Designing a nanobody against a Methanospirillum DNA-binding protein

This site poses a problem of mixed chemistry. Nonpolar side chains on its helices lie among acidic groups and polar loops, so a binder has to cover the hydrocarbon without burying a carboxylate that has no partner. The target is a DNA-binding protein from Methanospirillum, possibly a single domain of it. All structures and outcomes here were computed, with each design judged at its modelled interface, and none was measured.

Target sequence: MSAEEESAALIRLGHDDLIAAKILFEKDGPSSIICFHAQQTVEKGLKAVLIRKGTPIRKIHDLVELTELIQDLSLTLPVDGDMVALLNLYAVKARYDDTITDTLSPEEAIEIAKKVIEWSELVTFNH

Starting nanobody: DVQLQASGGGSVQAGGSLRLSCVASQNLSSNYVLGWYRQVPGSQRERVALILGDETYYAGSVEGRFTISRDNAKNSIYLQMNNLKPEDSAVYYCRALNGNSYWGQGTQVTVSS

Here is the predicted structure of the unmutated complex.
């Protein structure tokens, strides 16, 4: 699979995760699962950009590492990269304890994910 | 509103060590991203080290030489910098992020060859 084809597939899968997060939010689903899908949206979006730009990625699933690689390419994220990394912490803690996070709501997590996947689509669209 | 006070900078020869401290005005719970950043005049501020939950992360240029830590009882974040190099010279800033971003005022580190 070419870098372009792999990148496009990740963008599609990222949008599927975003749809899942939005549906769960609309139905008052568990915050931990909503934030997991938001995190997956962001991870897939960032990977799509990195693959499209020829950056070798191994089994990187950590948003801190992915955002650092984006910065190394001198690309500007649509949100603060450390705010993106916070989604990792938020999603992980929400998976184990629904009562714990008081910094990002599921709605805020979805908004970050939407901004990142849309940016990823724009950045990878034109070459 | 969180206020951060950075300290511990100074001048040191290459190969030396410094420990930076950052004291917060209130408790820094586990849901903050805590970090140290540095900036050389004319350049963008760059990430040096982060604490995210129980995980720590380092820029490749400092890995193995720098250690970030925290002491929740003292509302403090530290950066232990060993085997310092001239390219480590910068103003170092601490940060606490929980949806809102709070920055320390910076502390100058100067490493001479």
């Amino acid at each position: 699979m070419s870098a372009e084809e792999e990148s496009a597939a990740l963008i599609r899968l990222g949008h599927d995760d975003l749809i899942a997060a939005k549906i769960l939010f609309e139905k008052d689903g568990p915050s931990s699962i909503i934030c997991f899908h938001a995190q997956q949206t962001v991870e897939k979006g960032l990977k799509a950009v990195l693959i499209r730009k020829g950056t070798p990625i191994r089994k990187i699933h950590d948003l801190v590492e992915l955002t650092e690689l984006i910065q190394d390419l001198s690309l500007t994220l649509p949100v603060d990269g450390d705010m993106v990394a916070l989604l990792n912490l938020y999603a992980v803690k929400a998976r184990y304890d629904d009562t714990i996070t008081d910094t990002l709501s599921p709605e805020e997590a979805i908004e970050i994910a939407k901004k990142v996947i849309e940016w990823s689509e724009l950045v990878t669209f034109n070459h | 509103d969180v206020q951060l006070q950075a300290s511990g900078g100074g001048s040191v020869q290459a190969g030396g060590s410094l420990r930076l401290s950052c004291v917060a005005s209130q408790n820094l719970s586990s849901n903050y991203v805590l970090g140290w950043y540095r900036q050389v005049p004319g350049s963008q501020r760059e990430r040096v080290a982060l604490i995210l939950g129980d995980e720590t992360y380092y820029a490749g240029s400092v890995e193995g030489r720098f250690t970030i830590s925290r002491d929740n009882a003292k509302n403090s974040i530290y950066l232990q910098m060993n085997n310092l190099k001239p390219e480590d010279s910068a103003v170092y800033y601490c940060r606490a992020l929980n949806g809102n971003s709070y920055w320390g005022q910076g502390t100058q580190v100067t490493v001479s060859s």

Numbering is sequential along each chain, with no antibody scheme. Every swap was made in the nanobody, and each mutant was compared with the baseline, the best design up to that point.

1. With isoleucine in place of Leu52 and lysine in place of Tyr57, the mutant ranked worse. In the starting design, CDR2's Leu52 lay against the target's Ala85 and Leu89, while Tyr57 hydrogen-bonded to the target's Asp62 and rested on Asp62 and Val64. The mutant could not be docked reliably, and either swap may have been responsible.

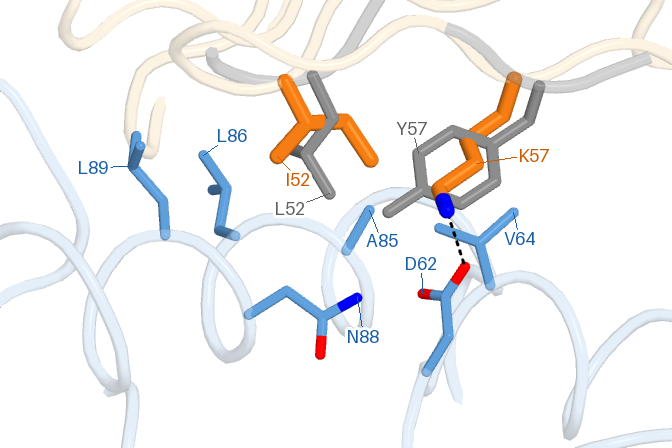
Isoleucine for Leu52 and lysine for Tyr57 near the target's Asp62, Val64, Ala85 and Leu89, with old side chains gray, new ones orange and target residues blue. Only one of the repeated predictions is pictured each time, with dashes for its possible hydrogen bonds; the description keeps to bonds found in a majority of the models.

2. Leucine in place of Tyr57 and arginine in place of Tyr58 gave a far poorer predicted binder. Tyr58 had no consistent contact to lose, whereas leucine at 57 removed both the ring and its hydrogen-bonding group. That made position 57 the likelier cause, though the mutant's placement was uncertain.

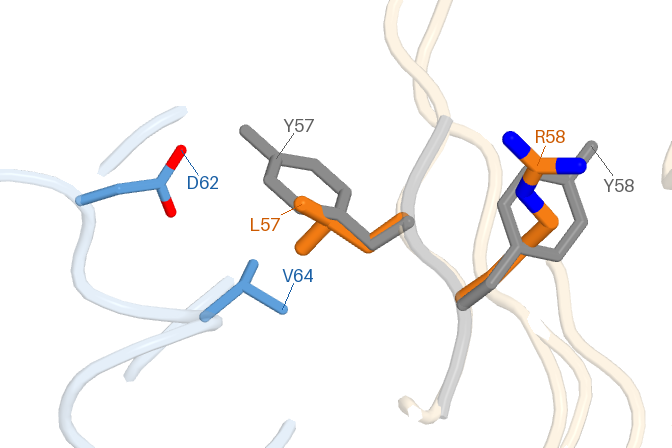
Leucine for Tyr57 and arginine for Tyr58, overlaid on the baseline pose beside the target's Asp62 and Val64.

3. A mutant carrying lysine in place of Tyr57 and tyrosine in place of Gly99 was expected to be a weaker binder. Gly99, in CDR3, had only grazed the target's Met83, Leu86 and Thr103. A ring might have filled space there, and lysine might have paired with the target's Asp62, but no dependable model supported either idea.

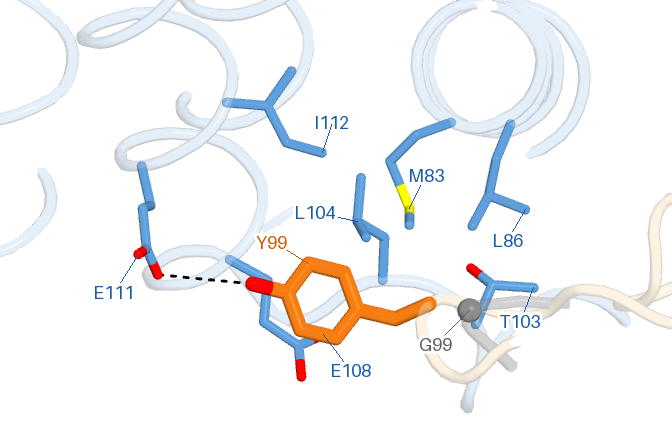
Tyrosine for Gly99 near the target's Met83, Leu86 and Thr103.

4. Phenylalanine in place of Tyr57, together with aspartate in place of Ala59, ranked far worse. The first swap removed a hydroxyl, and the second put an acid where alanine had brushed the target's Glu68. Both were plausible liabilities, and the complex was too uncertain to separate them.

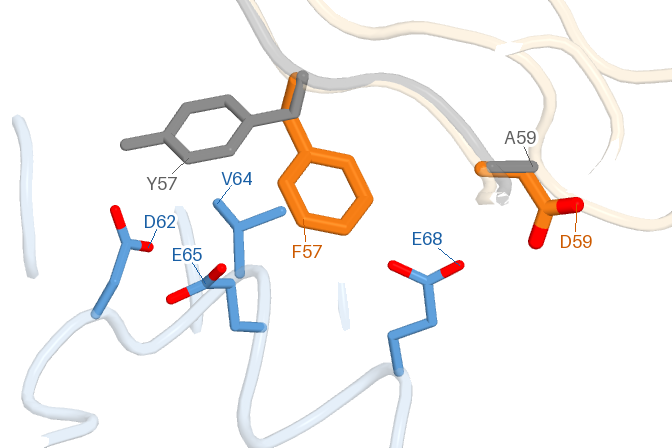
Phenylalanine for Tyr57 and aspartate for Ala59, overlaid on the baseline pose near the target's Asp62, Val64 and Glu68.

5. Glutamate in place of Ser30 and arginine in place of Leu50 made a much poorer predicted binder, with no settled binding mode. Ser30, in CDR1, had hydrogen-bonded to the target's Lys93, and Leu50 had lightly touched the target's Val64 and Asp82. Arginine may have been too large for that space, but its effect was not isolated.

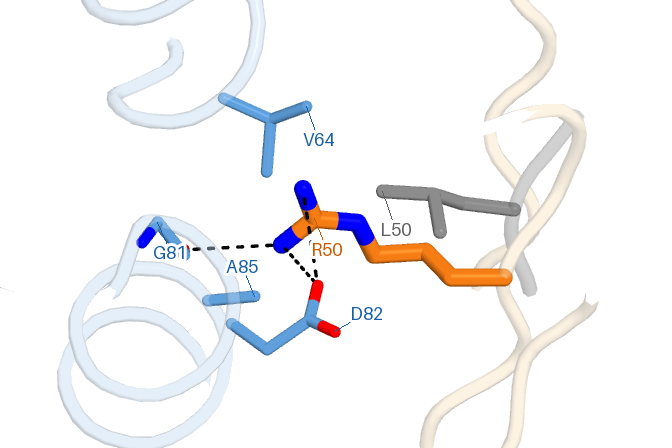
Arginine for Leu50 near the target's Val64 and Asp82.

6. Arginine in place of Ser30 left the ranking about the same. It traded the hydrogen bond to the target's Lys93 for a salt bridge to the target's Asp97. The nanobody's Asn31 gained a hydrogen bond to the target's Thr101 backbone, while Leu52 lost its packing on the target's Ala85. These changes apparently cancelled, and the swap was not kept.

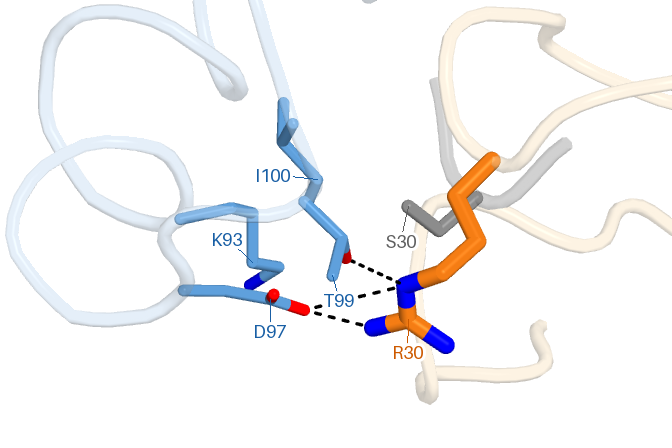
Arginine for Ser30 near the target's Lys93 and Asp97.

7. With arginine in place of Tyr58 alone, the mutant was an equally good predicted binder. The arginine only skimmed the target's Glu68, and Leu52 again slipped off the target's Ala85. The baseline stood, but this tolerance pointed to position 57 as the trouble in mutant 2.

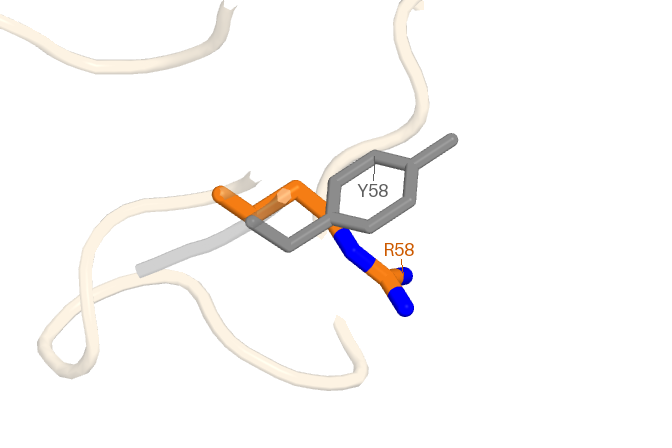
Arginine for Tyr58, with no target residue near enough to draw.

8. Glutamine in place of Asn31 and proline in place of Tyr57 were together expected to make a far weaker binder. Asn31 had rested on the target's Thr103. Proline could not reproduce the tyrosine's reach and may also have strained the backbone, although no trustworthy pose showed what happened.

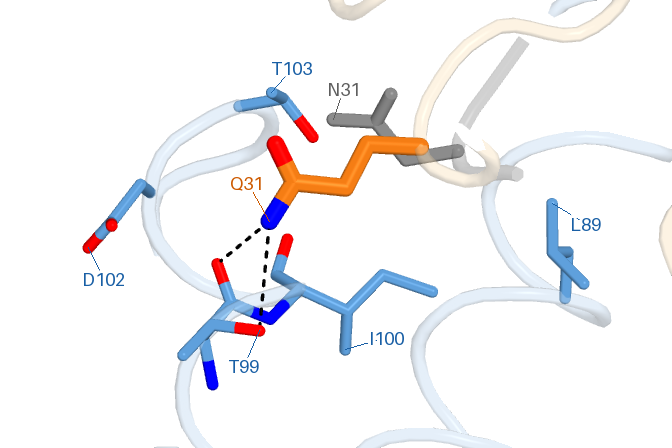
Glutamine for Asn31 near the target's Ile100, Asp102 and Thr103.

9. The mutant with histidine in place of Tyr57 and valine in place of Ala59 ranked worse. Histidine can donate a hydrogen bond, but is shorter than tyrosine and may not have reached the target's Asp62. Valine added bulk near the target's Glu68. The docking was again unresolved.

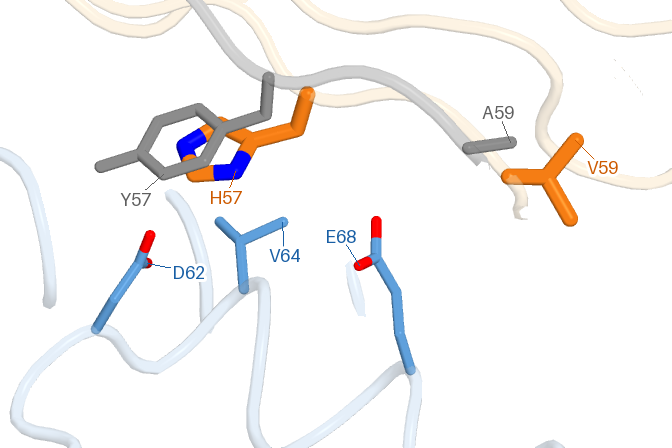
Histidine for Tyr57 and valine for Ala59 near the target's Asp62, Val64 and Glu68.

10. Phenylalanine in place of Tyr57, on its own, produced a far poorer predicted binder. Only the hydroxyl was removed, yet the complex could no longer be modelled with confidence. I infer that the hydrogen bond to the target's Asp62 mattered greatly, and that a ring over the target's Val64 was not enough. This swap alone could account for mutant 4.

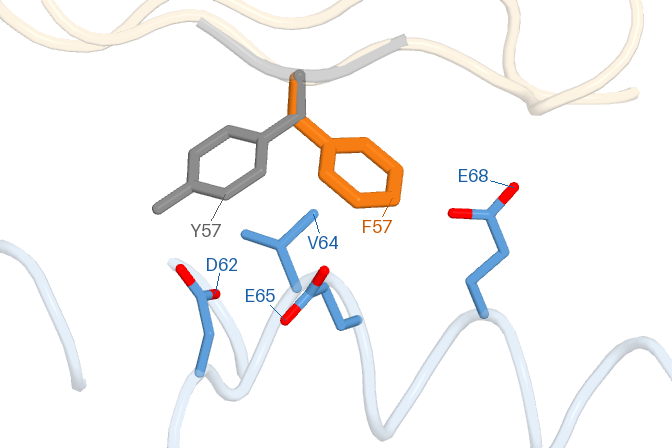
Phenylalanine for Tyr57, overlaid on the baseline pose beside the target's Asp62 and Val64.

11. Glycine in place of Tyr32 with tryptophan in place of Tyr57 ranked far worse, and gave no reliable pose. Tyr32 had made only glancing contact with the target's Leu89, though glycine could have loosened CDR1. Tryptophan's donor points differently from a tyrosine hydroxyl and may have missed the target's Asp62.

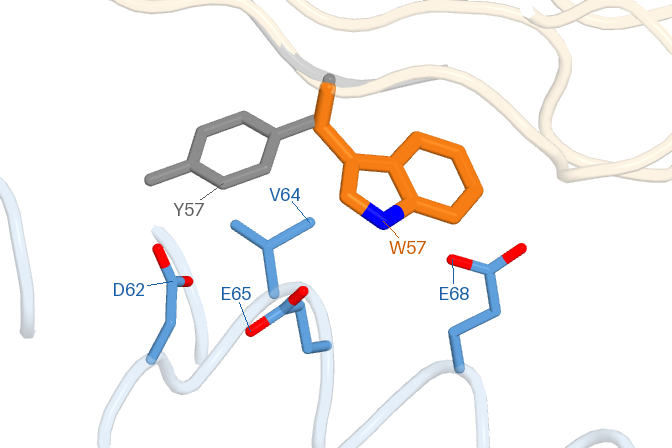
Tryptophan for Tyr57, overlaid on the baseline pose near the target's Asp62 and Val64.

12. Tryptophan in place of Tyr32 and proline in place of Leu52 gave a poorer predicted binder. Proline removed the side chain that had covered the target's Ala85 and Leu89, while tryptophan enlarged a marginal contact. With the pose in doubt, neither could be singled out.

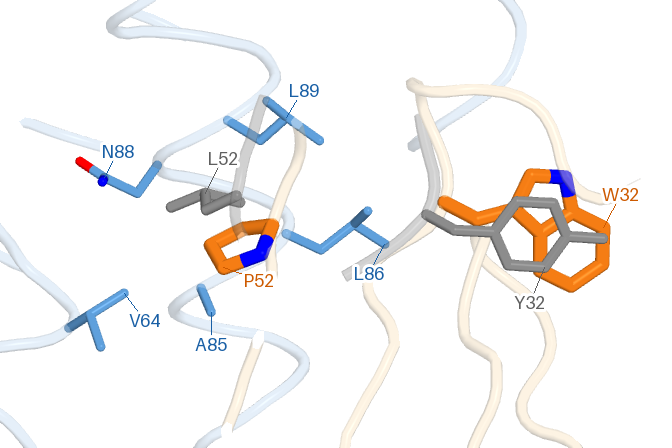
Proline for Leu52 and tryptophan for Tyr32 near the target's Ala85 and Leu89.

13. With tyrosine in place of Leu52 as its only swap, the mutant was expected to be a much weaker binder. No convincing complex emerged. Since mutants with isoleucine and proline there had also lost ground, albeit alongside other swaps, the patch around the target's Ala85 and Leu89 probably suited leucine's particular shape.

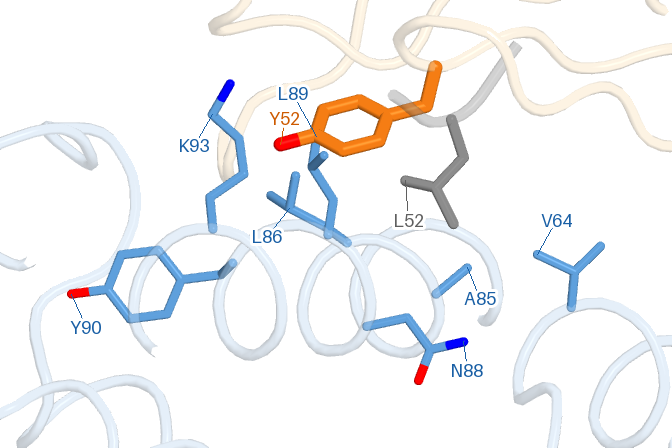
Tyrosine for Leu52, overlaid on the baseline pose near the target's Ala85, Leu86 and Leu89.

14. Tyrosine in place of Leu52 plus histidine in place of Arg95 ranked far worse. Arg95, in CDR3, had formed salt bridges to the target's Asp80 and Asp82, which a short, mostly neutral histidine would hardly maintain. The pose was unreliable, however, and the tyrosine alone had already caused a large drop.

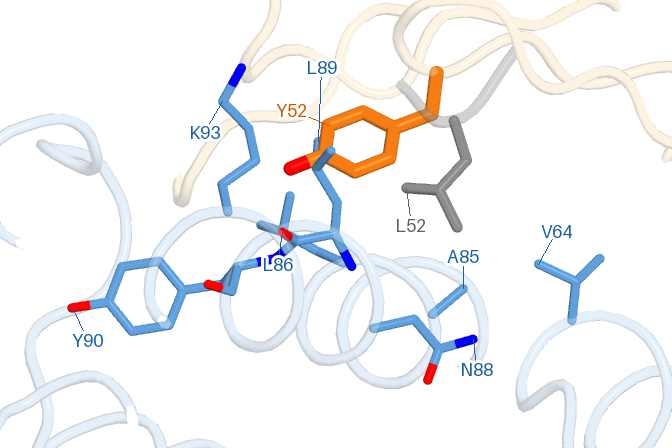
Tyrosine for Leu52, overlaid on the baseline pose near the target's Ala85, Asn88 and Leu89.

15. Alanine in place of Gly53 and lysine in place of Glu55 gave a far better predicted binder. Glu55 had made no lasting contact, but Lys55 formed a salt bridge to the target's Asp62, the partner of Tyr57. Ala53, like the glycine, only brushed the target's Leu89. Reversing the charge beside an acid was the more obvious explanation, but alanine may have stiffened the loop, and neither was tested alone. Both passed into the new baseline.

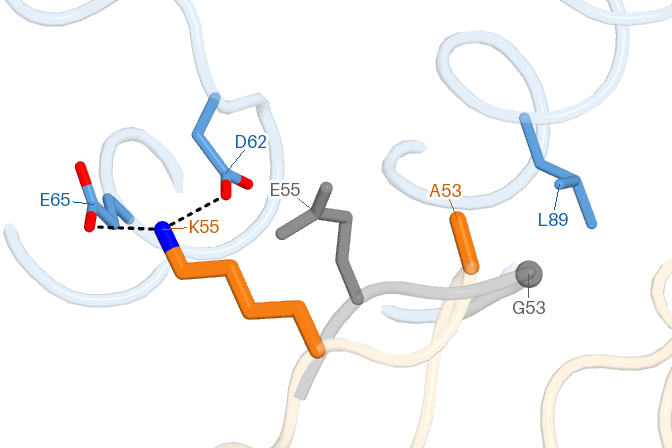
Lysine for Glu55 and alanine for Gly53 near the target's Asp62, Glu65 and Leu89.

16. With leucine in place of Val33, the mutant ranked far better than that new baseline. Valine had packed against the target's Leu86, whereas the longer leucine lay against the target's Asp82, and the nanobody's Leu52 took up contact with Leu86. Framework Arg47 also regained the starting design's hydrogen bonds to the target's Val64 backbone and Thr67. A little more bulk in CDR1 seems to have seated the whole face better, and this mutant became the baseline.

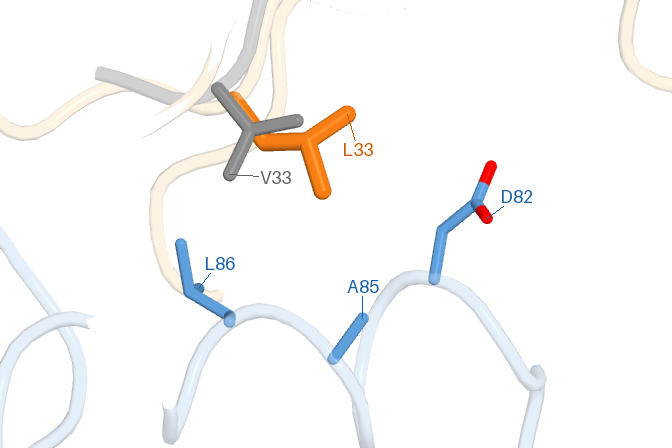
Leucine for Val33 near the target's Asp82, Ala85 and Leu86.

17. Arginine in place of Ser30 and glycine in place of Arg95 made a far poorer predicted binder. The salt bridges to the target's Asp80 and Asp82 vanished and the nanobody shifted, pulling Leu50 off the target's Val64 and Leu97 off its Met83. Position 30 merely exchanged a faint contact with the target's Lys93 for one with Leu89. Arginine there had been neutral on the earlier baseline, so losing Arg95 was the probable cause.

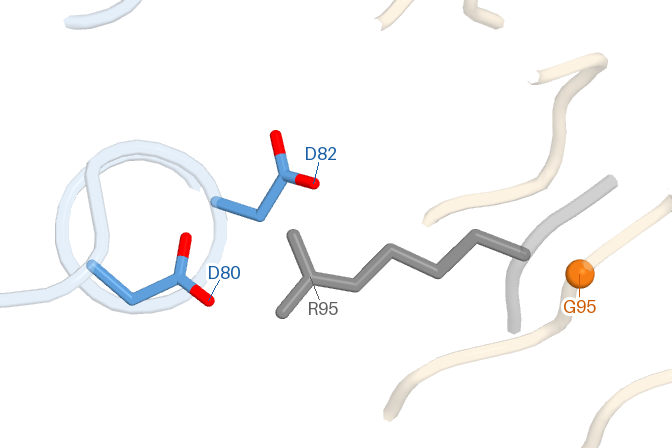
Glycine for Arg95 near the target's Asp80 and Asp82.

18. Tryptophan in place of Tyr32 ranked about the same. Tyrosine had by then been grazing the target's Asp102, and tryptophan hydrogen-bonded to its backbone. The nanobody's Ser29 and Asn31 also bonded to Asp102, and Asn31's backbone to the target's Thr103. In exchange, Asn31 released the target's Thr101 backbone and the nanobody's Asn98 released Asp102. The network was rearranged without evident gain, and the baseline stayed.

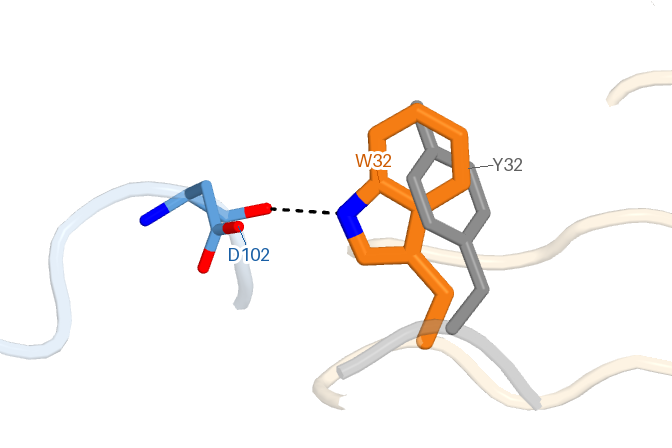
Tryptophan for Tyr32 beside the target's Asp102.

19. A mutant with isoleucine in place of Ser30 and arginine in place of Asn98 was expected to be a weaker binder. Asn98 had hydrogen-bonded to both the side chain and backbone of the target's Asp102. Arginine, despite its charge, only packed against the target's Thr103. Ile30 made no stable contact, and Asn31 lost its bond to the target's Thr101. The lost hydrogen bonds probably explained the decline, though the swaps were not separated.

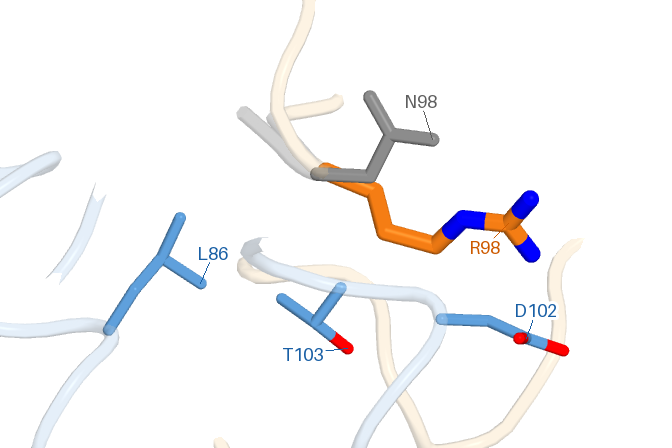
Arginine for Asn98 near the target's Leu86, Asp102 and Thr103.

The best design was mutant 16, carrying Leu33, Ala53 and Lys55. It ranked far better than the start, and its interface was predicted with confidence.

Final nanobody: DVQLQASGGGSVQAGGSLRLSCVASQNLSSNYLLGWYRQVPGSQRERVALILADKTYYAGSVEGRFTISRDNAKNSIYLQMNNLKPEDSAVYYCRALNGNSYWGQGTQVTVSS

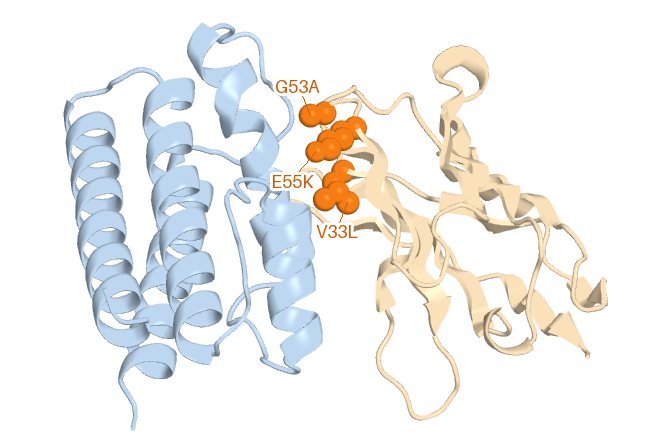
The final complex, with the target pale blue, the nanobody pale orange and side chains that differ from the start as orange spheres.

The predictions favor a binder that gives the target's acids well-placed partners. The target's Asp62 takes the nanobody's Tyr57 hydroxyl and Lys55. Its Asp80 and Asp82 take Arg95, with framework Tyr37 and Arg47 also engaging Asp82, and Arg47 reaching Glu68. Along the target's Thr101 and Asp102, the short amides of Asn31 and Asn98 supply hydrogen bonds.

Between these polar anchors, the models favor leucines: Leu33 against the target's Asp82, Leu50 on Val64, Leu52 across Leu86, Asn88 and Leu89, and Leu97 on Asp82 and Met83. They argue against replacing Tyr57, putting tyrosine at 52 or removing Arg95. Positive charge was not enough in itself, since arginine alone at 30 or 58 brought no predicted gain.